# Fitting a minibinder to an archaeal DUF1059 protein

The surface covered by the binder is a largely helical patch on a DUF1059 domain-containing protein from Archaea. Methionines and other nonpolar residues lie across it, bordered by acidic side chains and lysines.

Target sequence: MAYKFSCRDTGLDCDFKAEAETMDELMPKIAEHGKQAHDMAEISDETMQKVKAAITEEPKNESESDKKE

Starting design, an 89-residue minibinder: SARRRRRALLRRLRNISRRMKRLIDLILELVERVLGERSPMYQFLMRQFREARSDREVMGGVMWGDLGLSMVNERAAREFRRRARRIMN

A model of the two together, with the target as the first chain:
């Protein structure tokens, strides 16, 4: 169970990536990066939607044997 | 308690309008209800508001809180937006 974010997927020329096991853990990492690197004090609704769309959820895989199926 | 800590924060804020203080109280109340006061999201918001020096900085934190809430509990996010609209009008 993993959530991932890539800043490049928001349309910005930025290599920042973050991941966490929960959305609750991921969002602070994204917000701090945005504040520090992109002057996110004036976040538009458009930017917020792009951030939301850039977050992906990956199912948890427990073992290599699951891939056989 | 989380309510007591929120009240202490609001009393210490300088250069922050009453309207923004009401938004701070609202977003923190809802995030605490949904995720708890020990959650990473709640702790992040508390730090952002504690460090905020202007209404502009508060609004940034509120918008991140709204996004985070919407990603985990749409009903709570709708409640936030409804009550926030009344504060801003």

All structures and binding effects described here are computational predictions, and none comes from experiment.

The binder's third helix lies along the target from Asp24 to Lys35, while its fourth covers a nonpolar patch that includes the target's Met27, Ile43 and Met48. Every mutation is in the binder. Each variant is built from, and compared with, the best design so far, called the incumbent.

## Methionine 41 to arginine

Mutating methionine 41 to arginine is predicted to impair binding severely. In helix 3, Met41 packs against the target's Asp24 and Met27 and makes a backbone hydrogen bond to Asp24. The variant yields no reliable bound structure. Despite the nearby acid, a charge is probably hard to accommodate against Met27.

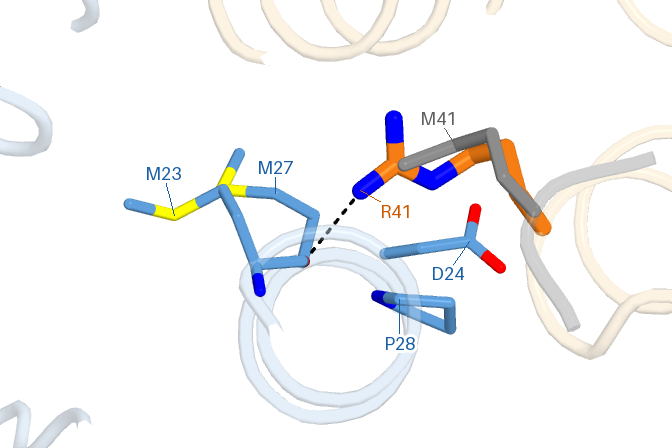
Methionine 41 to arginine near Asp24 and Met27, with the old side chain gray, the new one orange and target residues blue. The close-ups each come from a single predicted structure, whose polar contacts are dashed; the discussion ignores those that don't recur across predictions.

## Tryptophan 64 to methionine, serine 70 to glutamate, valine 72 to phenylalanine

This variant combines tryptophan 64 to methionine, serine 70 to glutamate and valine 72 to phenylalanine, all in helix 4, and underperforms in silico. Glu70 forms a salt bridge with the target's Lys52, and Phe72 reaches its Asp24. Met64, however, loses the tryptophan's contacts with the target's Met27, Ile30 and Ile43. That lost packing may outweigh the gains, although no mutation is tested alone.

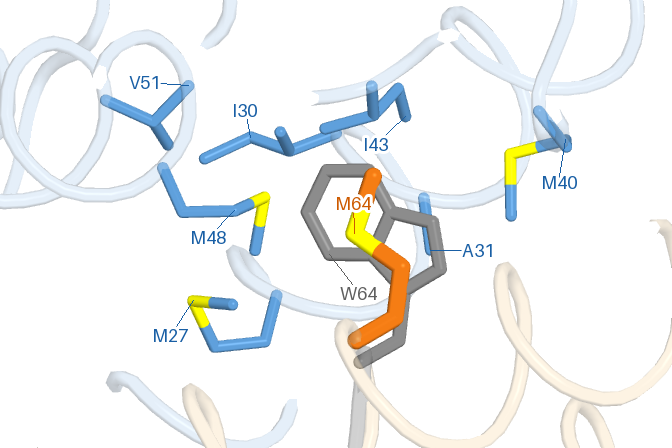
Tryptophan 64 to methionine among the target's Met27, Ile30, Ala31, Ile43 and Met48.

## Glycine 61 to tryptophan

Glycine 61 to tryptophan is predicted to improve binding. The glycine, in helix 4, makes no lasting contact, whereas the indole ring rests against the target's Ala31, Lys35 and Met40. The benefit plausibly comes from engaging surface that glycine cannot reach. This variant becomes the incumbent.

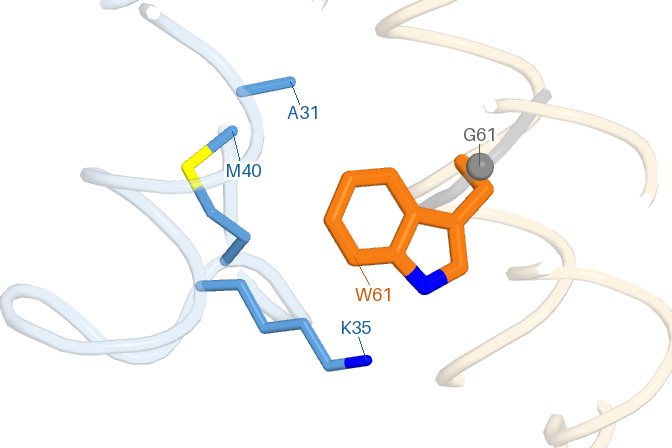
Glycine 61 to tryptophan beside the target's Ala31, Lys35 and Met40.

## Phenylalanine 44 to alanine, glutamate 51 to serine, leucine 67 to lysine

With phenylalanine 44 to alanine, glutamate 51 to serine and leucine 67 to lysine, predicted binding is far weaker. In the incumbent, Phe44 covers the target's Pro28, Ala31 and Glu32, Glu51 pairs with its Lys35, and Leu67 nestles among its Met27, Met48, Val51 and Lys52. Removing a ring, removing a salt bridge and placing a charge in a nonpolar site could each contribute. No dependable complex emerges to distinguish them.

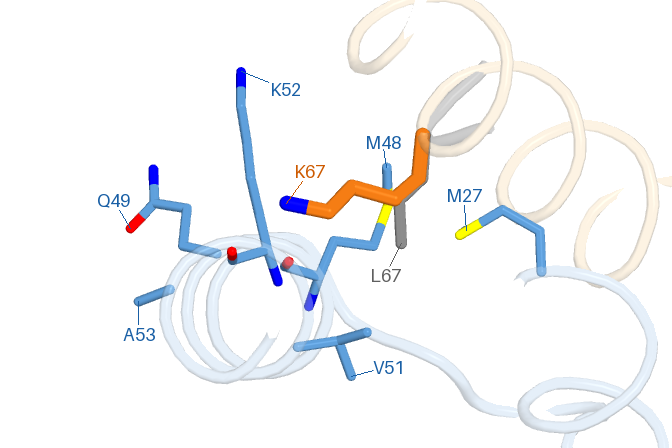
Leucine 67 to lysine, overlaid on the earlier design's pose, near the target's Met27, Met48, Val51 and Lys52.

## Leucine 35 to histidine, tryptophan 64 to leucine, glycine 68 to isoleucine

Together, leucine 35 to histidine, tryptophan 64 to leucine and glycine 68 to isoleucine are predicted to be damaging. His35, in helix 2, still contacts the target's Asp24, and Ile68 gains packing against its Met27. Leu64 only grazes the patch that tryptophan fills. A smaller residue at 64 is again a likely cause, and again it is not isolated.

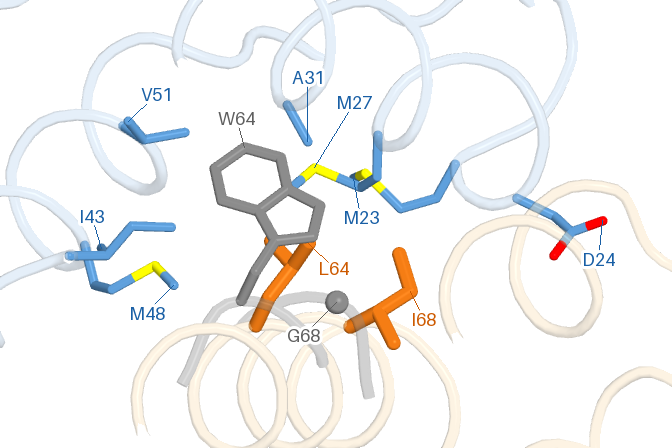
Tryptophan 64 to leucine and glycine 68 to isoleucine near the target's Met27, Ala31 and Met48.

## Phenylalanine 44 to arginine

Phenylalanine 44 to arginine underperforms badly in silico, and no bound arrangement can be assigned with confidence. Arginine might in principle pair with the target's Glu32, but a flexible, charged chain appears to be a poor substitute for a ring lying over the target's Pro28 and Ala31.

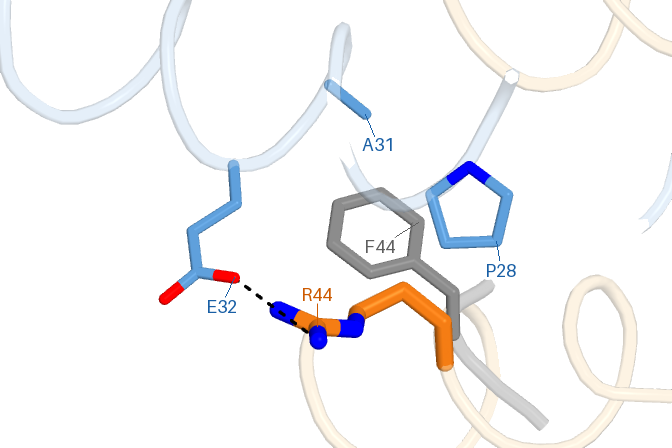
Phenylalanine 44 to arginine beside the target's Pro28, Ala31 and Glu32.

## Glycine 68 to tyrosine

Predicted binding is weaker after mutating glycine 68 to tyrosine. The glycine scarcely meets the target's Met27, while tyrosine packs against its Met23, Asp24 and Met27. Nearby, the binder's Met41 trades packing on the target's Asp24 for Pro28. These contacts offer no clear explanation for the decline.

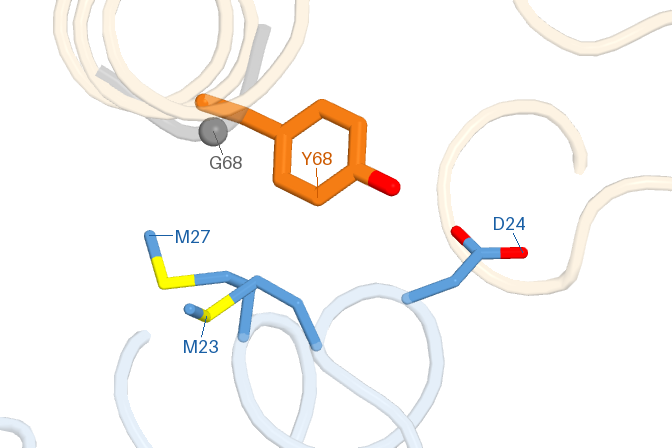
Glycine 68 to tyrosine beside the target's Met23, Asp24 and Met27.

## Leucine 35 to alanine, proline 40 to histidine, glycine 68 to tyrosine

Combining leucine 35 to alanine, proline 40 to histidine and glycine 68 to tyrosine gives a variant that outperforms the incumbent in silico. Ala35 largely withdraws from the target's Asp24. His40 keeps the proline's packing on the target's Asp24 and Glu25 and adds a backbone hydrogen bond to Asp24; unlike proline, it has an amide hydrogen to donate.

Tyr68 touches the same residues as when introduced alone, so the difference lies with position 35, position 40 or their interplay with the ring. Perhaps the smaller alanine relieves crowding. All three mutations are carried forward.

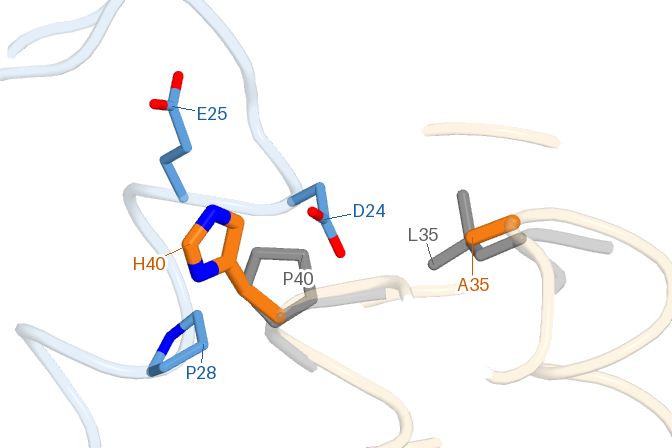
Proline 40 to histidine and leucine 35 to alanine near the target's Asp24, Glu25 and Pro28.

## Tryptophan 61 to aspartate

Tryptophan 61 to aspartate is predicted to be tolerated, with little net change. Packing against the target's Ala31 and Lys35 gives way to a salt bridge with that lysine. Position 61 thus seems able to engage Lys35 through either its hydrocarbon stem or its charged tip. The incumbent keeps tryptophan.

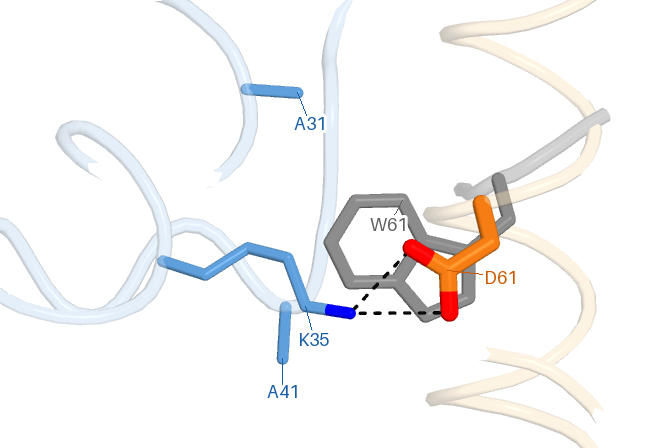
Tryptophan 61 to aspartate near the target's Ala31, Lys35 and Ala41.

## Glycine 60 to methionine

Mutating glycine 60 to methionine is predicted to be advantageous. Where glycine only brushes the target's Ala41 and Ile43, methionine extends from helix 4 to pack against its Lys35, Met40 and Ile43. The binder's Trp64 also gains contact with the target's Met40. Better nonpolar coverage of this loop apparently outweighs the loss of polar links from the binder's Arg47 and Gln48. This is the new incumbent.

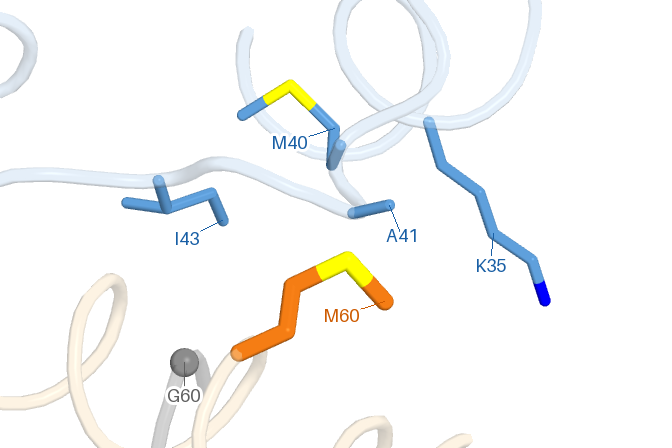
Glycine 60 to methionine beside the target's Lys35, Met40, Ala41 and Ile43.

## Histidine 40 to phenylalanine, methionine 63 to aspartate, leucine 67 to asparagine

A variant carrying histidine 40 to phenylalanine, methionine 63 to aspartate and leucine 67 to asparagine shows much weaker predicted binding. Phe40 preserves the histidine's contacts, so suspicion falls on helix 4. Asp63 gives up packing on the target's Ile43, Ser44 and Met48 and sits near the like charge of its Asp45. Asn67 hydrogen-bonds to the target's Lys52 but loses its Met27 and Val51. Charge repulsion and lost packing may both contribute.

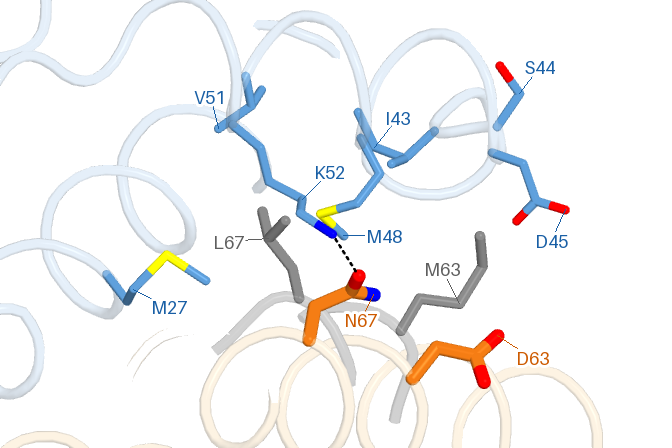
Leucine 67 to asparagine and methionine 63 to aspartate near the target's Met27, Asp45, Met48 and Lys52.

## Phenylalanine 44 to tryptophan

Phenylalanine 44 to tryptophan leaves predicted binding essentially unchanged. The larger ring still covers the target's Pro28 and Ala31, and it hydrogen-bonds to Glu32. Set against the arginine variant, this suggests that an aromatic face is what the site needs. Phe44 stays.

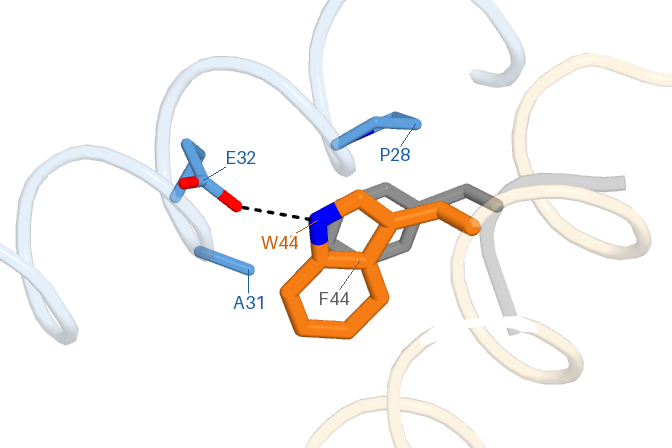
Phenylalanine 44 to tryptophan beside the target's Pro28, Ala31 and Glu32.

## Leucine 67 to methionine

Although conservative, leucine 67 to methionine is predicted to impair binding. Both side chains touch the target's Met27, Met48, Val51 and Lys52, so their partners alone do not explain the result. Leucine's compact, branched shape may fit better, and the binder's Met60, Trp61 and Trp64 each lose some packing in the variant.

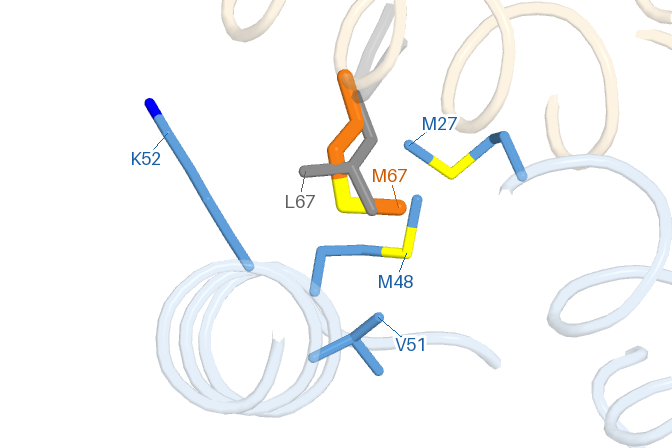
Leucine 67 to methionine among the target's Met27, Met48, Val51 and Lys52.

## Methionine 63 to tyrosine

In silico, methionine 63 to tyrosine performs about as well as the incumbent. The ring loses the target's Ser44 but keeps its Ile43 and Met48, suggesting that nonpolar coverage matters more here than exact shape. Met63 is retained.

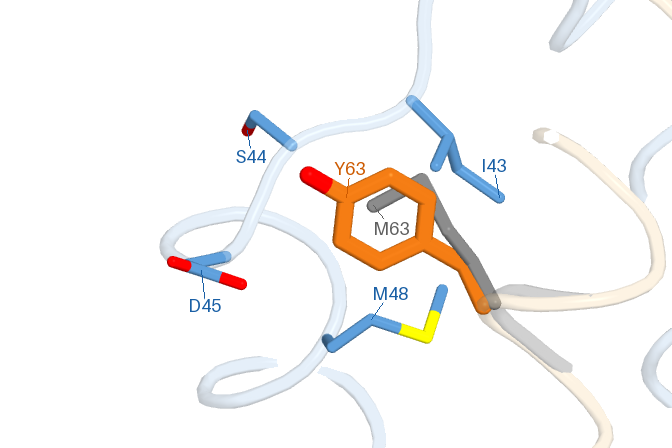
Methionine 63 to tyrosine near the target's Ile43, Ser44, Asp45 and Met48.

## Methionine 60 to isoleucine

The mutation of methionine 60 to isoleucine is predicted to be neutral. Isoleucine falls short of the target's Lys35 but still packs against its Met40 and Ile43, which are probably the important partners. Meanwhile, the binder's Gln48 and Glu51 pick up polar contacts with that lysine. The incumbent is unchanged.

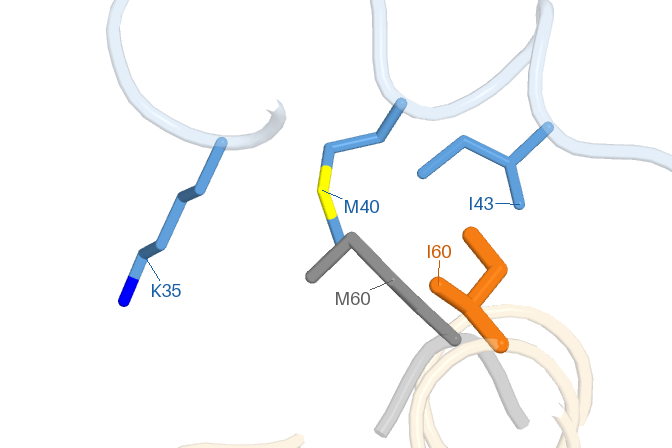
Methionine 60 to isoleucine beside the target's Lys35, Met40 and Ile43.

## Alanine 35 to lysine, phenylalanine 44 to tryptophan, leucine 67 to phenylalanine

Alanine 35 to lysine, phenylalanine 44 to tryptophan and leucine 67 to phenylalanine are jointly predicted to be very damaging. The new lysine finds no stable partner, and Trp44 is tolerated on its own. Phe67 keeps leucine's neighbours, but the binder's Met60 and Trp61 lose packing. The bulkier ring may displace helix 4, though a cost from the lysine cannot be excluded.

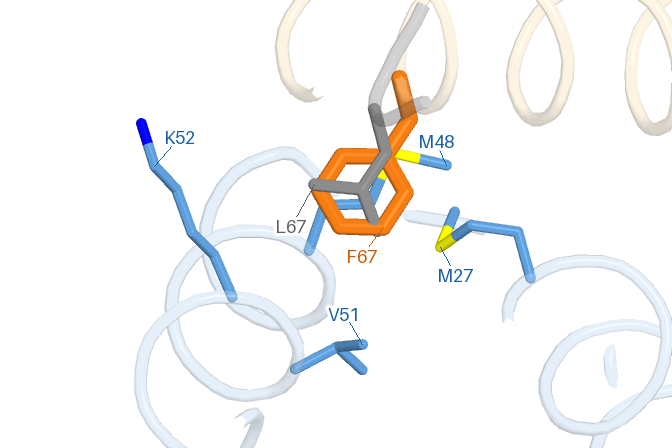
Leucine 67 to phenylalanine among the target's Met27, Met48, Val51 and Lys52.

## Methionine 41 to tryptophan, methionine 60 to lysine, serine 70 to glutamate

The variant with methionine 41 to tryptophan, methionine 60 to lysine and serine 70 to glutamate underperforms in silico. Trp41 reaches the target's Ala31, Lys60 trades packing on its Ile43 for a hydrogen bond to that residue's backbone, and Glu70 pairs with its Lys52. However, the binder's Met63 loses the target's Ile43 and Ser44, and Leu67 loses its Met27. The new contacts seem not to repay this loosening, which cannot be traced to one mutation.

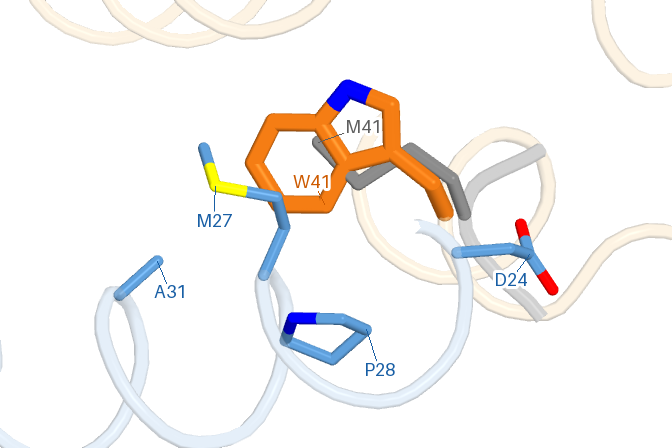
Methionine 41 to tryptophan near the target's Asp24, Met27, Pro28 and Ala31.

## The resulting design

The best design is the incumbent established by glycine 60 to methionine, which also carries Ala35, His40, Trp61 and Tyr68. Its interface is modelled with confidence, and its predicted binding is far stronger than that of the starting design.

Final sequence: SARRRRRALLRRLRNISRRMKRLIDLILELVERVAGERSHMYQFLMRQFREARSDREVMMWVMWGDLYLSMVNERAAREFRRRARRIMN

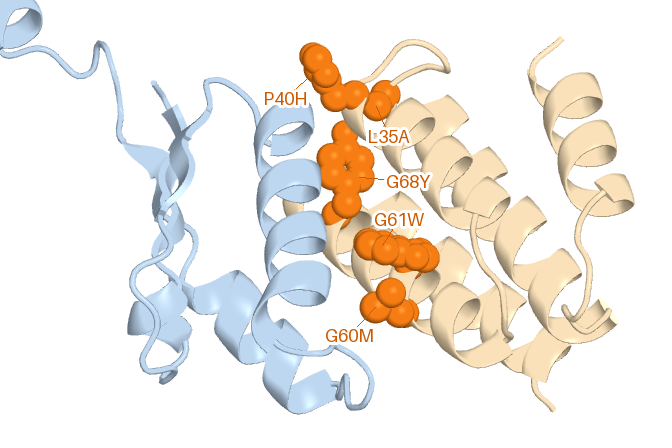
The final complex, with the target pale blue, the binder pale orange and side chains that differ from the start as orange spheres.

## What this target wants from a binder

The predictions favor continuous nonpolar packing from helix 4. Tryptophan at 64 spans the patch around the target's Met27, Ile30 and Met48, and leucine at 67 fits beside it, where even methionine fares worse. Methionine or isoleucine at 60 covers the target's Met40 and Ile43, while methionine or tyrosine at 63 covers its Ile43 and Met48. The binder's Met71 and Val72 extend the contact to the target's Met23.

On helix 3, the predictions favor methionine at 41 and an aromatic ring at 44. At the interface's edge, position 61 can meet the target's Lys35 with either tryptophan or aspartate. Tyr68 is favored only in the company of Ala35 and His40.

Arginine at 41 or 44 is best avoided. Evidence from combined mutations also argues against a smaller residue at 64, a polar or bulky one at 67, and an acid at 63 beside the target's Asp45. In these models, added salt bridges and hydrogen bonds do not make up for lost packing at the centre of the interface.